# An antibody Fv against a Paenibacillaceae HIT family protein

The binder covers a patch of helices and loops on a HIT family protein from Paenibacillaceae, where acidic side chains lie among lysines and hydrophobic groups. Every structure here is a computer model, and every effect on binding is predicted from those models rather than measured.

Target: MNPNNCFYCTEEYKDYMKEVAILAHSRVYLNNEQEYPGRCYVVLDIHKTELFQLDDEKLAGYMKDVAKVAQAIQHVFSPDKINYAVYGDIDSHIHFHLVPKTRAGKMWGWPFELTGEEGKKKFLTEEQYQSIIDKLKAHL

Starting Fv: VH: QVQLVQSGAELKKPGSSVKVSCKASGYTFTVFSMNWVKQAPGQGLEWIGRIRPSDGSAHYNQDFKDKATLTVDKSTNTAYMELSSLRSEDTAVYYCARNLYRSGLDWGQGTLVTVSS VL: DIQMTQSPSTLSASVGDRVTITCKASENVNAGFSWYQQKPGKAPKLLIYGIFKLKTGVPSRFSGSGSGTDFTLTISSLQPDDFATYYCGQSFSLPRTFGQGTKVEVK

This is the structural model for those sequences.
């Protein structure tokens, strides 16, 4: 394990997401790219790379944090469903993607997908990001 | 469409300073860090540092921390690099380059800074 | 600092040739790896990011491969527009570092 090279243990994540809150076992981030409005990461507060490395207390507490964030997203964005995914191939530090989706929106019925095309990415103003962050925090 | 337009060539005397500008358009300026890269004549590429426009925080290559100062002006979507105490070895083309994806850079056209007595 | 070493430094080739350029990192750079093309008097141009992903508009004759510390840029059939200097770069760890370049020139 090398925290010095970890995207989440260093400050490199700040180019791609904004801090929302610190929870009991996690840090919550709002993704800069908002093709799925309200998409967040719930990042484990310690550098572990597989869920089976967590003892029962840490694992249960982390999953409760994930659920709290999902509920906050539900309150603020009213999605039709939230998708939950863990992808550790590139950034192995345990993190959940929480991806709000609507029936008429992108990839309904399929795994979520972020486009590589610059013109299709959705970025907000700083005021819009801060408004979303404040609303999410109010429910955490 | 993304554009990074840099200020024009500079001819400077040793001991002076220079401030190179990089005006961004076609993307959300505050979402992507801006990097600066030096290319001395006939040489490769050397990373100077990067600045995060959202909060103004900068990270410098140790070799440049006493040479370069990075700033941004969010109201004009412009990044700046100031080089101080110029010497002949500072003669180079200087590029601004924004982060693109997690591993790539999208480059401005370059600014030639020439330092001669 | 992660050192990036390209091979070869200079490569003579003809139009239609398959060209292979390698880059070795002194440490694992994961997927924080890119290839750039630079022509004289021009800025570098991103070709490939994330080891193998082509930037929009880059011809499909360019491909990237490798993992961890060993990376390869391949041009399947060299075209006149491809005579240039190629740089690898890593973004996994600060400072960002680049290979010394590979000049692809007319045989």
């Amino acid at each position: 394990m090398n925290p010095n090279n970890c995207f989440y243990c260093t400050e490199e994540y700040k180019d791609y997401m904004k801090e929302v809150a610190i929870l009991a076992h996690s840090r919550v981030y709002l993704n800069n790219e908002q093709e799925y409005p309200g998409r967040c990461y719930v990042v484990l507060d310690i550098h572990k790379t597989e869920l089976f490395q967590l003892d029962d207390e840490k694992l249960a507490g982390y999953m409760k944090d994930v659920a709290k964030v999902a509920q906050a997203i539900q309150h603020v964005f009213s999605p039709d469903k939230i998708n939950y995914a863990v992808y550790g191939d590139i950034d192995s530090h345990i993190h959940f993607h929480l991806v709000p989706k609507t029936r008429a929106g992108k990839m309904w019925g399929w795994p979520f997908e972020l486009t590589g095309e610059e013109g299709k990415k959705k970025f907000l103003t700083e005021e819009q990001y801060q408004s979303i962050i404040d609303k999410l925090k109010a429910h955490l | 469409q993304v554009q990074l337009v840099q200020s024009g060539a500079e001819l400077k005397k040793p001991g002076s300073s220079v401030k190179v500008s990089c005006k961004a358009s076609g993307y959300t300026f505050t979402v992507f860090s801006m990097n600066w890269v030096k290319q001395a004549p006939g040489q490769g590429l050397e990373w100077i540092g990067r600045i995060r426009p959202s909060d103004g925080s900068a990270h410098y290559n140790q070799d440049f921390k006493d040479k370069a100062t990075l700033t941004v002006d969010k109201s004009t979507n412009t990044a700046y690099m100031e080089l101080s105490s110029l010497r002949s070895e500072d003669t180079a083309v200087y590029y601004c380059a924004r982060n693109l994806y997690r591993s790539g850079l999208d480059w401005g056209q370059g600014t030639l800074v020439t330092v001669s007595s | 600092d992660i050192q990036m070493t390209q091979s070869p430094s200079t490569l003579s080739a003809s139009v239609g040739d398959r060209v292979t350029i390698t880059c070795k990192a002194s440490e694992n750079v994961n997927a924080g790896f890119s290839w750039y093309q630079q022509k004289p008097g021009k800025a570098p141009k991103l070709l490939i990011y994330g080891i193998f992903k082509l930037k929009t508009g880059v011809p499909s004759r360019f491909s990237g491969s490798g993992s961890g510390t060993d990376f390869t840029l391949t041009i399947s059939s060299l075209q006149p527009d491809d005579f240039a200097t190629y740089y690898c770069g890593q973004s996994f760890s600060l400072p960002r570092t680049f290979g010394q370049g590979t000049k692809v020139e007319v045989k």

Binder residues carry a VH or VL label and are numbered sequentially along each chain, not by an antibody scheme. Unlabelled residues belong to the target. Each variant is made from, and compared with, the baseline: the best design so far.

## The VH loops facing E126 and D15

Is the binder improved by VH S54T?

It appears not; predicted binding worsens. VH S54, in CDR-H2, only grazes E126, and the threonine variant has no reliable modelled pose. The extra methyl group may fit the loop poorly, but the contacts do not reveal a cause.

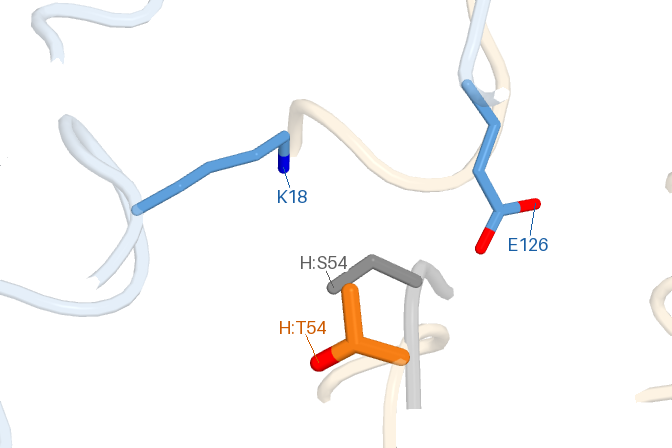
VH S54T near K18 and E126, with the old side chain gray, the new one orange and target residues blue. Only one of the repeated predictions is pictured each time, with dashes for its possible hydrogen bonds; a bond that most other predictions lack is treated as absent in the text.

What happens to binding with VH S33A+L100F+L105Y?

Predicted binding increases greatly, and this becomes the baseline. In CDR-H1, VH A33 rests against D15 where serine made a hydrogen bond. VH N99 also loses its hydrogen bond to D15, while VH R50 gains a salt bridge there, so a charged partner may suit this aspartate better than neutral ones.

In CDR-H3, VH F100 only brushes E118, as leucine did, and position 105 stays clear of the target. No single swap can take the credit.

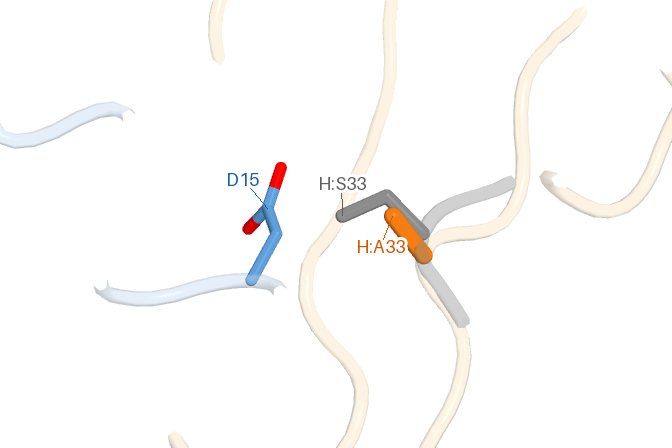
VH S33A beside D15.

True or false: VH T30V+R98E with VL E27T would favor binding.

False; it is predicted to weaken binding. VH V30 lacks the hydroxyl through which threonine bonded to E126. VH E98 loses arginine's salt bridge to E118 and puts acid where a positive charge met the target. VL T27 gives up just a faint touch on N5. The lost polar contacts are plausible causes, though neither is isolated.

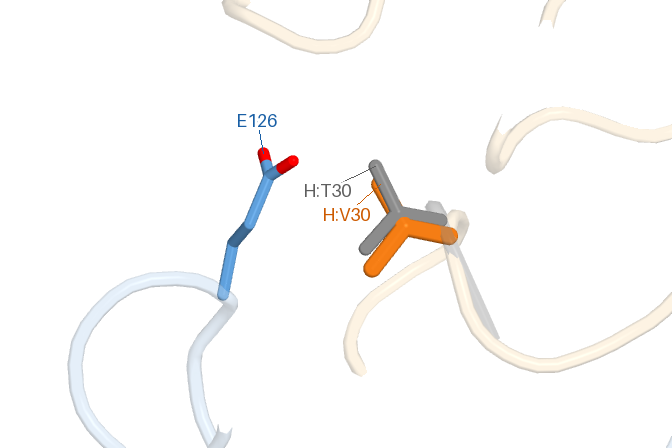
VH T30V beside E126.

## CDR-L3 and CDR-H3

Does VL F92L improve the binder?

It appears not; the prediction barely changes. The phenylalanine in CDR-L3 lies against M1 and N5, whereas leucine only skims N5 and E12. The ring's packing seems to contribute little, and the baseline stands.

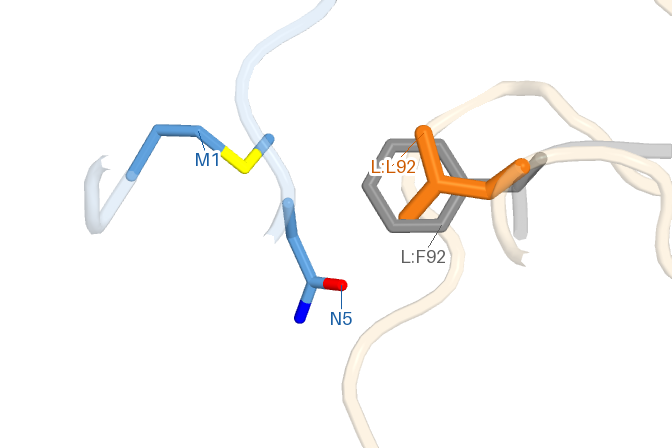
VL F92L near M1 and N5.

How does binding respond to VH R98I+N99Y with VL N30S?

Predicted binding falls sharply. VH I98 cannot keep the salt bridge to E118, and the shorter VL S30 loses asparagine's hydrogen bond to the I90 backbone. VH Y99 gains packing on Y16, but VH R102 loses its own against F7 and Y16. The bulky tyrosine may displace that arginine, although any of the swaps could contribute.

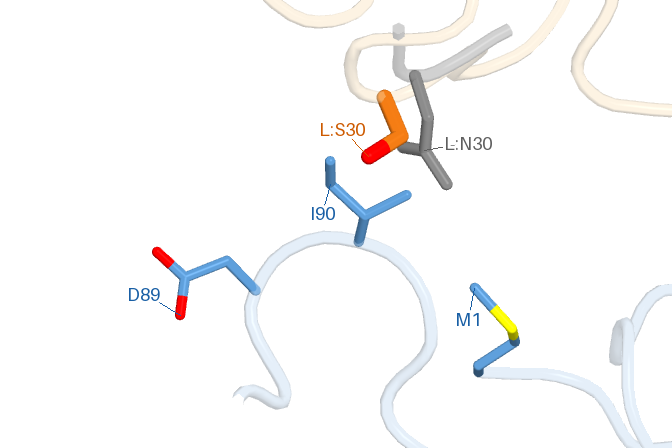
VL N30S near M1, D89 and I90.

True or false: VH Y101W would favor binding.

False; binding is predicted to stay about the same. The tyrosine in CDR-H3 packs against G116 and K121 and hydrogen-bonds to both, while tryptophan merely brushes Y16. The contacts do not explain why this costs so little, but the tyrosine seems dispensable.

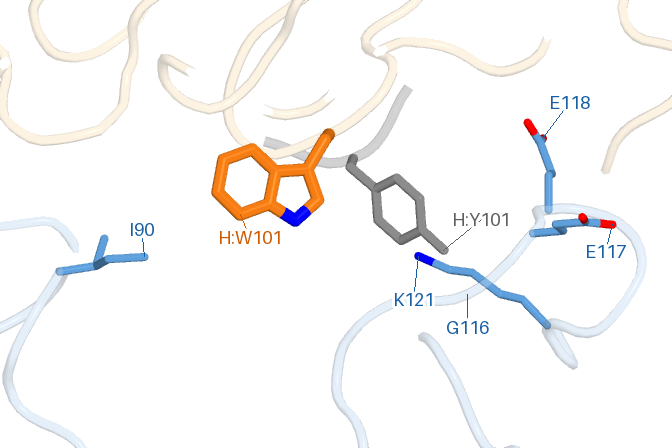
VH Y101W near G116, E118 and K121.

Is the binder improved by VH R98L with VL T56S+F92N?

It appears not; predicted binding worsens. VH L98 drops the salt bridge to E118, VL S56 loses threonine's hydrogen bond to E117, and VL N92 leaves M1 and N5. VL K55 picks up E118, apparently without making good the loss. Every variant replacing VH R98 has fared worse, which suggests the arginine matters, though it never changes alone.

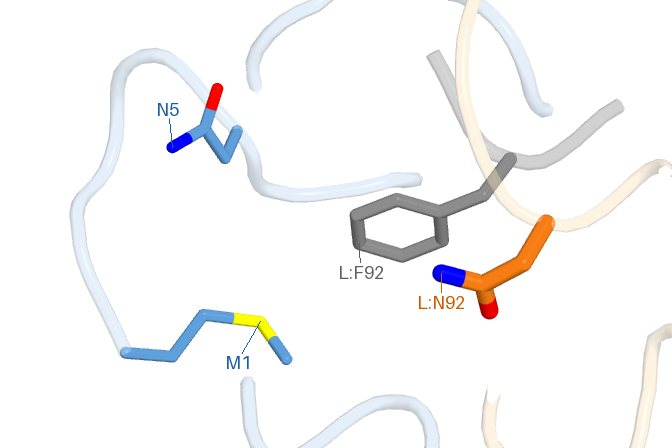
VL F92N near M1 and N5.

## The hydrophobic spots at F123 and I90

What does VH T28I do to binding?

Predicted binding increases, and the swap joins the baseline. Threonine in CDR-H1 hardly reaches F123 and L124, whereas isoleucine packs against both. A larger nonpolar side chain probably covers this greasy spot better. Nearby, VH K74 gains a salt bridge to E126 as VH T30 loses its hydrogen bond there.

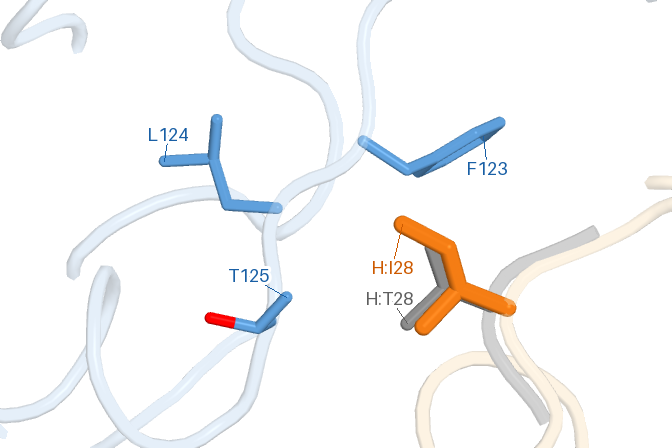
VH T28I beside F123, L124 and T125.

True or false: VL A31I+Y49P+K55R would favor binding.

True, by prediction, and all three swaps carry forward. In CDR-L1, VL I31 settles against I90, which alanine scarcely touched. In CDR-L2, VL R55 forms a salt bridge with E118, where lysine had no steady contact in the baseline. The framework swap to VL P49 removes a light touch on G116 and E117. Added packing and charge pairing could both help, but their shares are unknown.

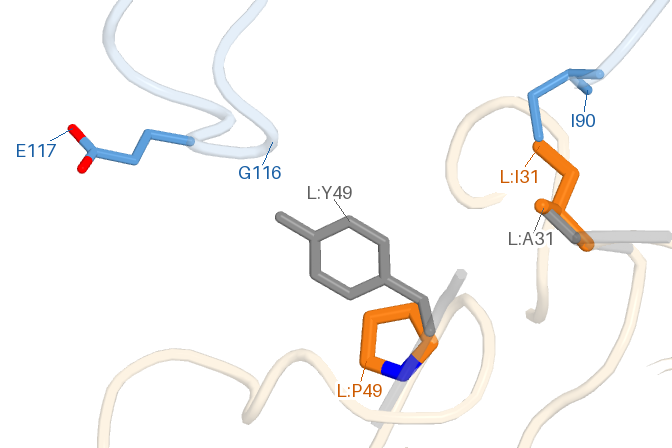
VL A31I+Y49P near I90, G116 and E117.

## CDR-H2, CDR-L2 and their neighbors

Does VH R52E improve the binder?

It appears not; predicted binding is far worse, and the model finds no dependable pose. The arginine in CDR-H2 lies along K14, hydrogen-bonds to its backbone and forms a salt bridge with D15. Glutamate would face that aspartate with a like charge, so repulsion probably compounds the lost attraction.

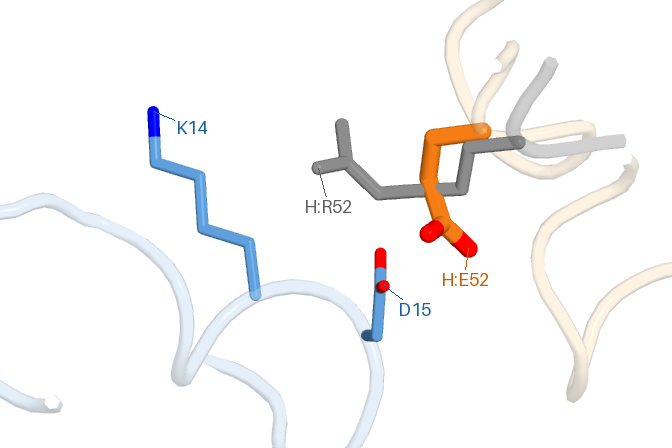
VH R52E beside K14 and D15.

What happens to binding with VH R52F+Y101K and VL K53G?

Predicted binding decreases. VH F52 still packs on K14 but cannot pair with D15, and VH R50 moves from D15 to E12. VH K101 keeps the backbone hydrogen bond to Y16 but loses tyrosine's packing on K121 and F123, and brings positive charge near K121. VL G53 sheds a marginal contact with G116. Stripping D15 of its charged partners is one likely cost.

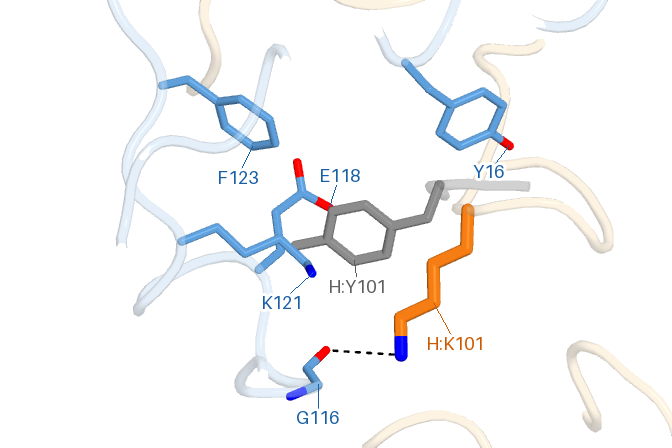
VH Y101K near Y16, K121 and F123.

True or false: VL K53N would favor binding.

False; binding is predicted to be essentially unaffected. The lysine in CDR-L2 only grazes G116, and asparagine makes no lasting contact. There seems little to lose here, and the baseline keeps its lysine.

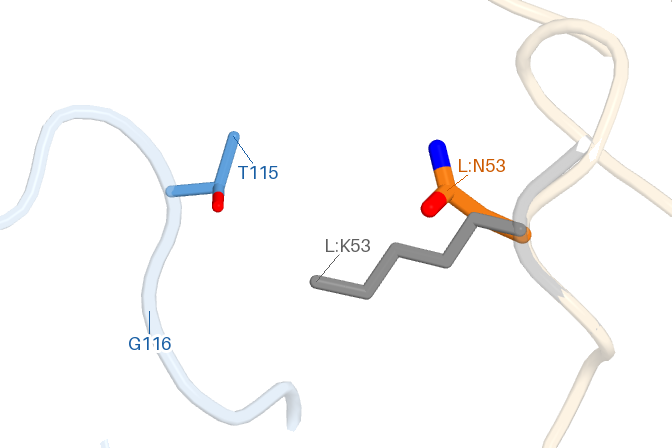
VL K53N near T115 and G116.

Is the binder improved by VH R52T+R102K with VL F92I?

It appears not; predicted binding drops steeply, with no trustworthy pose. VH T52 is short and uncharged, a poor substitute for arginine at D15. VH R102 packs against F7 and Y16 while pairing with D91; lysine keeps the charge but lacks the flat guanidinium group suited to aromatic neighbors. VL I92 replaces a ring resting on N5. The arginine swaps are the likelier culprits, since leucine was tolerated at VL 92.

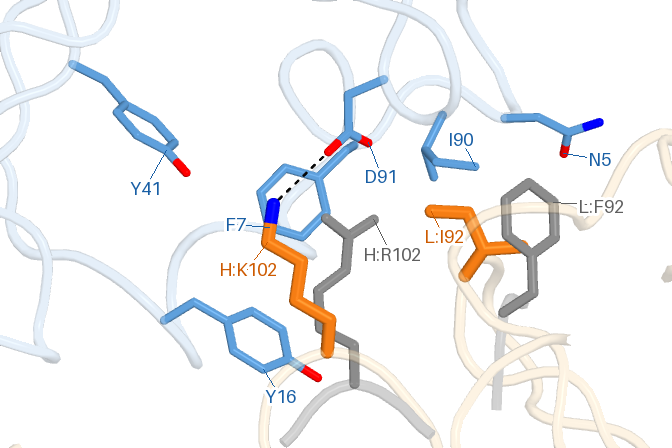
VH R102K and VL F92I near N5, F7, Y16 and D91.

## Around K121 and F123

How does binding respond to VH Y101E?

Predicted binding increases, and this becomes the baseline. Glutamate keeps the backbone hydrogen bond to Y16 and trades tyrosine's packing on K121 and F123 for a salt bridge with K121. Complementary charge seems more useful here than bulk, which fits both the neutral result with tryptophan and the decline in the variant carrying lysine.

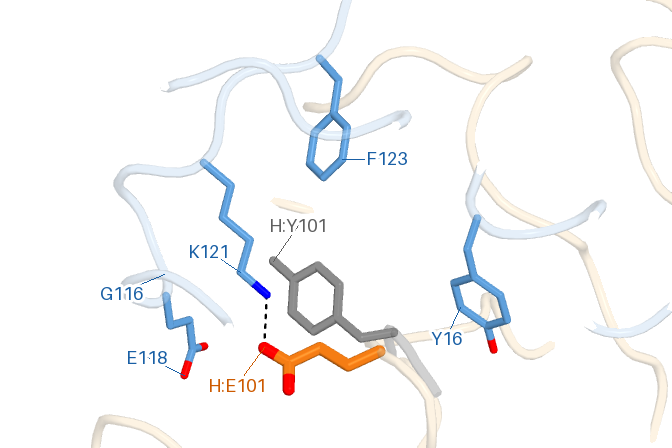
VH Y101E near Y16, K121 and F123.

True or false: VH F32V would favor binding.

False; it is predicted to weaken binding greatly. The phenylalanine in CDR-H1 packs against F123, while valine makes no steady contact. VH I28 also loses L124, and VL R55 and VL T56 lose their bonds to E118, though VH R98 regains its salt bridge there. The ring probably helps seat the surrounding interface.

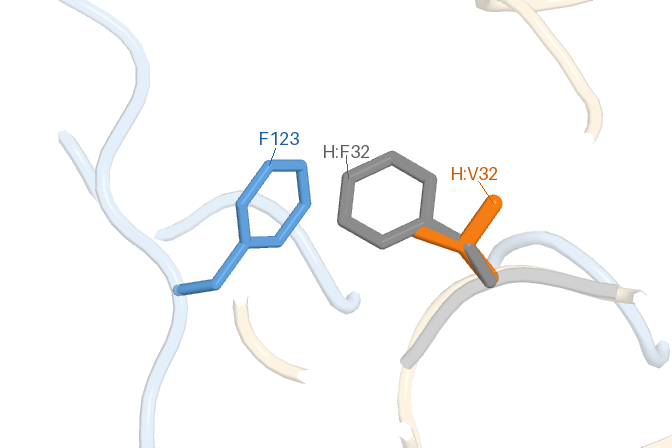
VH F32V beside F123.

## What the target wants

The best design carries VH T28I+S33A+L100F+Y101E+L105Y and VL A31I+Y49P+K55R. It has a confidently modelled interface and is predicted to bind far better than the starting Fv.

Final Fv: VH: QVQLVQSGAELKKPGSSVKVSCKASGYIFTVFAMNWVKQAPGQGLEWIGRIRPSDGSAHYNQDFKDKATLTVDKSTNTAYMELSSLRSEDTAVYYCARNFERSGYDWGQGTLVTVSS VL: DIQMTQSPSTLSASVGDRVTITCKASENVNIGFSWYQQKPGKAPKLLIPGIFKLRTGVPSRFSGSGSGTDFTLTISSLQPDDFATYYCGQSFSLPRTFGQGTKVEVK

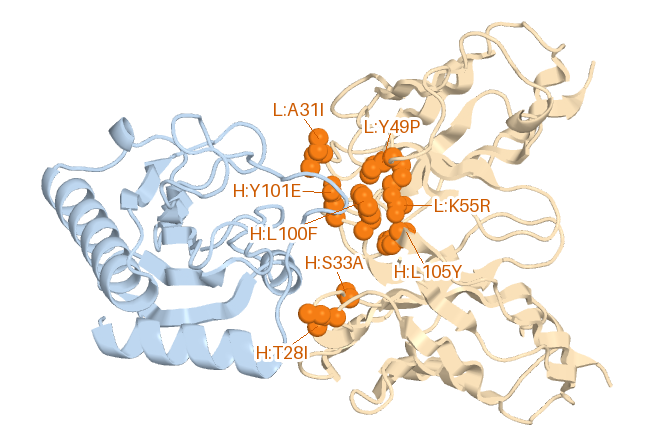
The final complex, with the target pale blue, the binder pale orange and side chains that differ from the start as orange spheres.

The predictions favor hydrophobic cover for F123 and L124, with an aromatic ring at VH 32 and isoleucine at VH 28. They also favor arginine at VH 52 facing D15, and glutamate at VH 101 facing K121. Single swaps support each of these choices.

Less directly, they favor positive partners for the target's acids: VH R50 at D15, VL R55 at E118, and VH R102 at D91, where it also meets F7 and Y16. At I90, VL I31 supplies packing and VL N30 a hydrogen bond to the backbone. VH R98 seems worth keeping, although its salt bridge is absent from the final model.

VL 53 and VL 92 appear to allow some change. The predictions argue against threonine at VH 54, against shrinking VH F32 and, above all, against replacing the positive charge at VH 52 with an acid facing D15.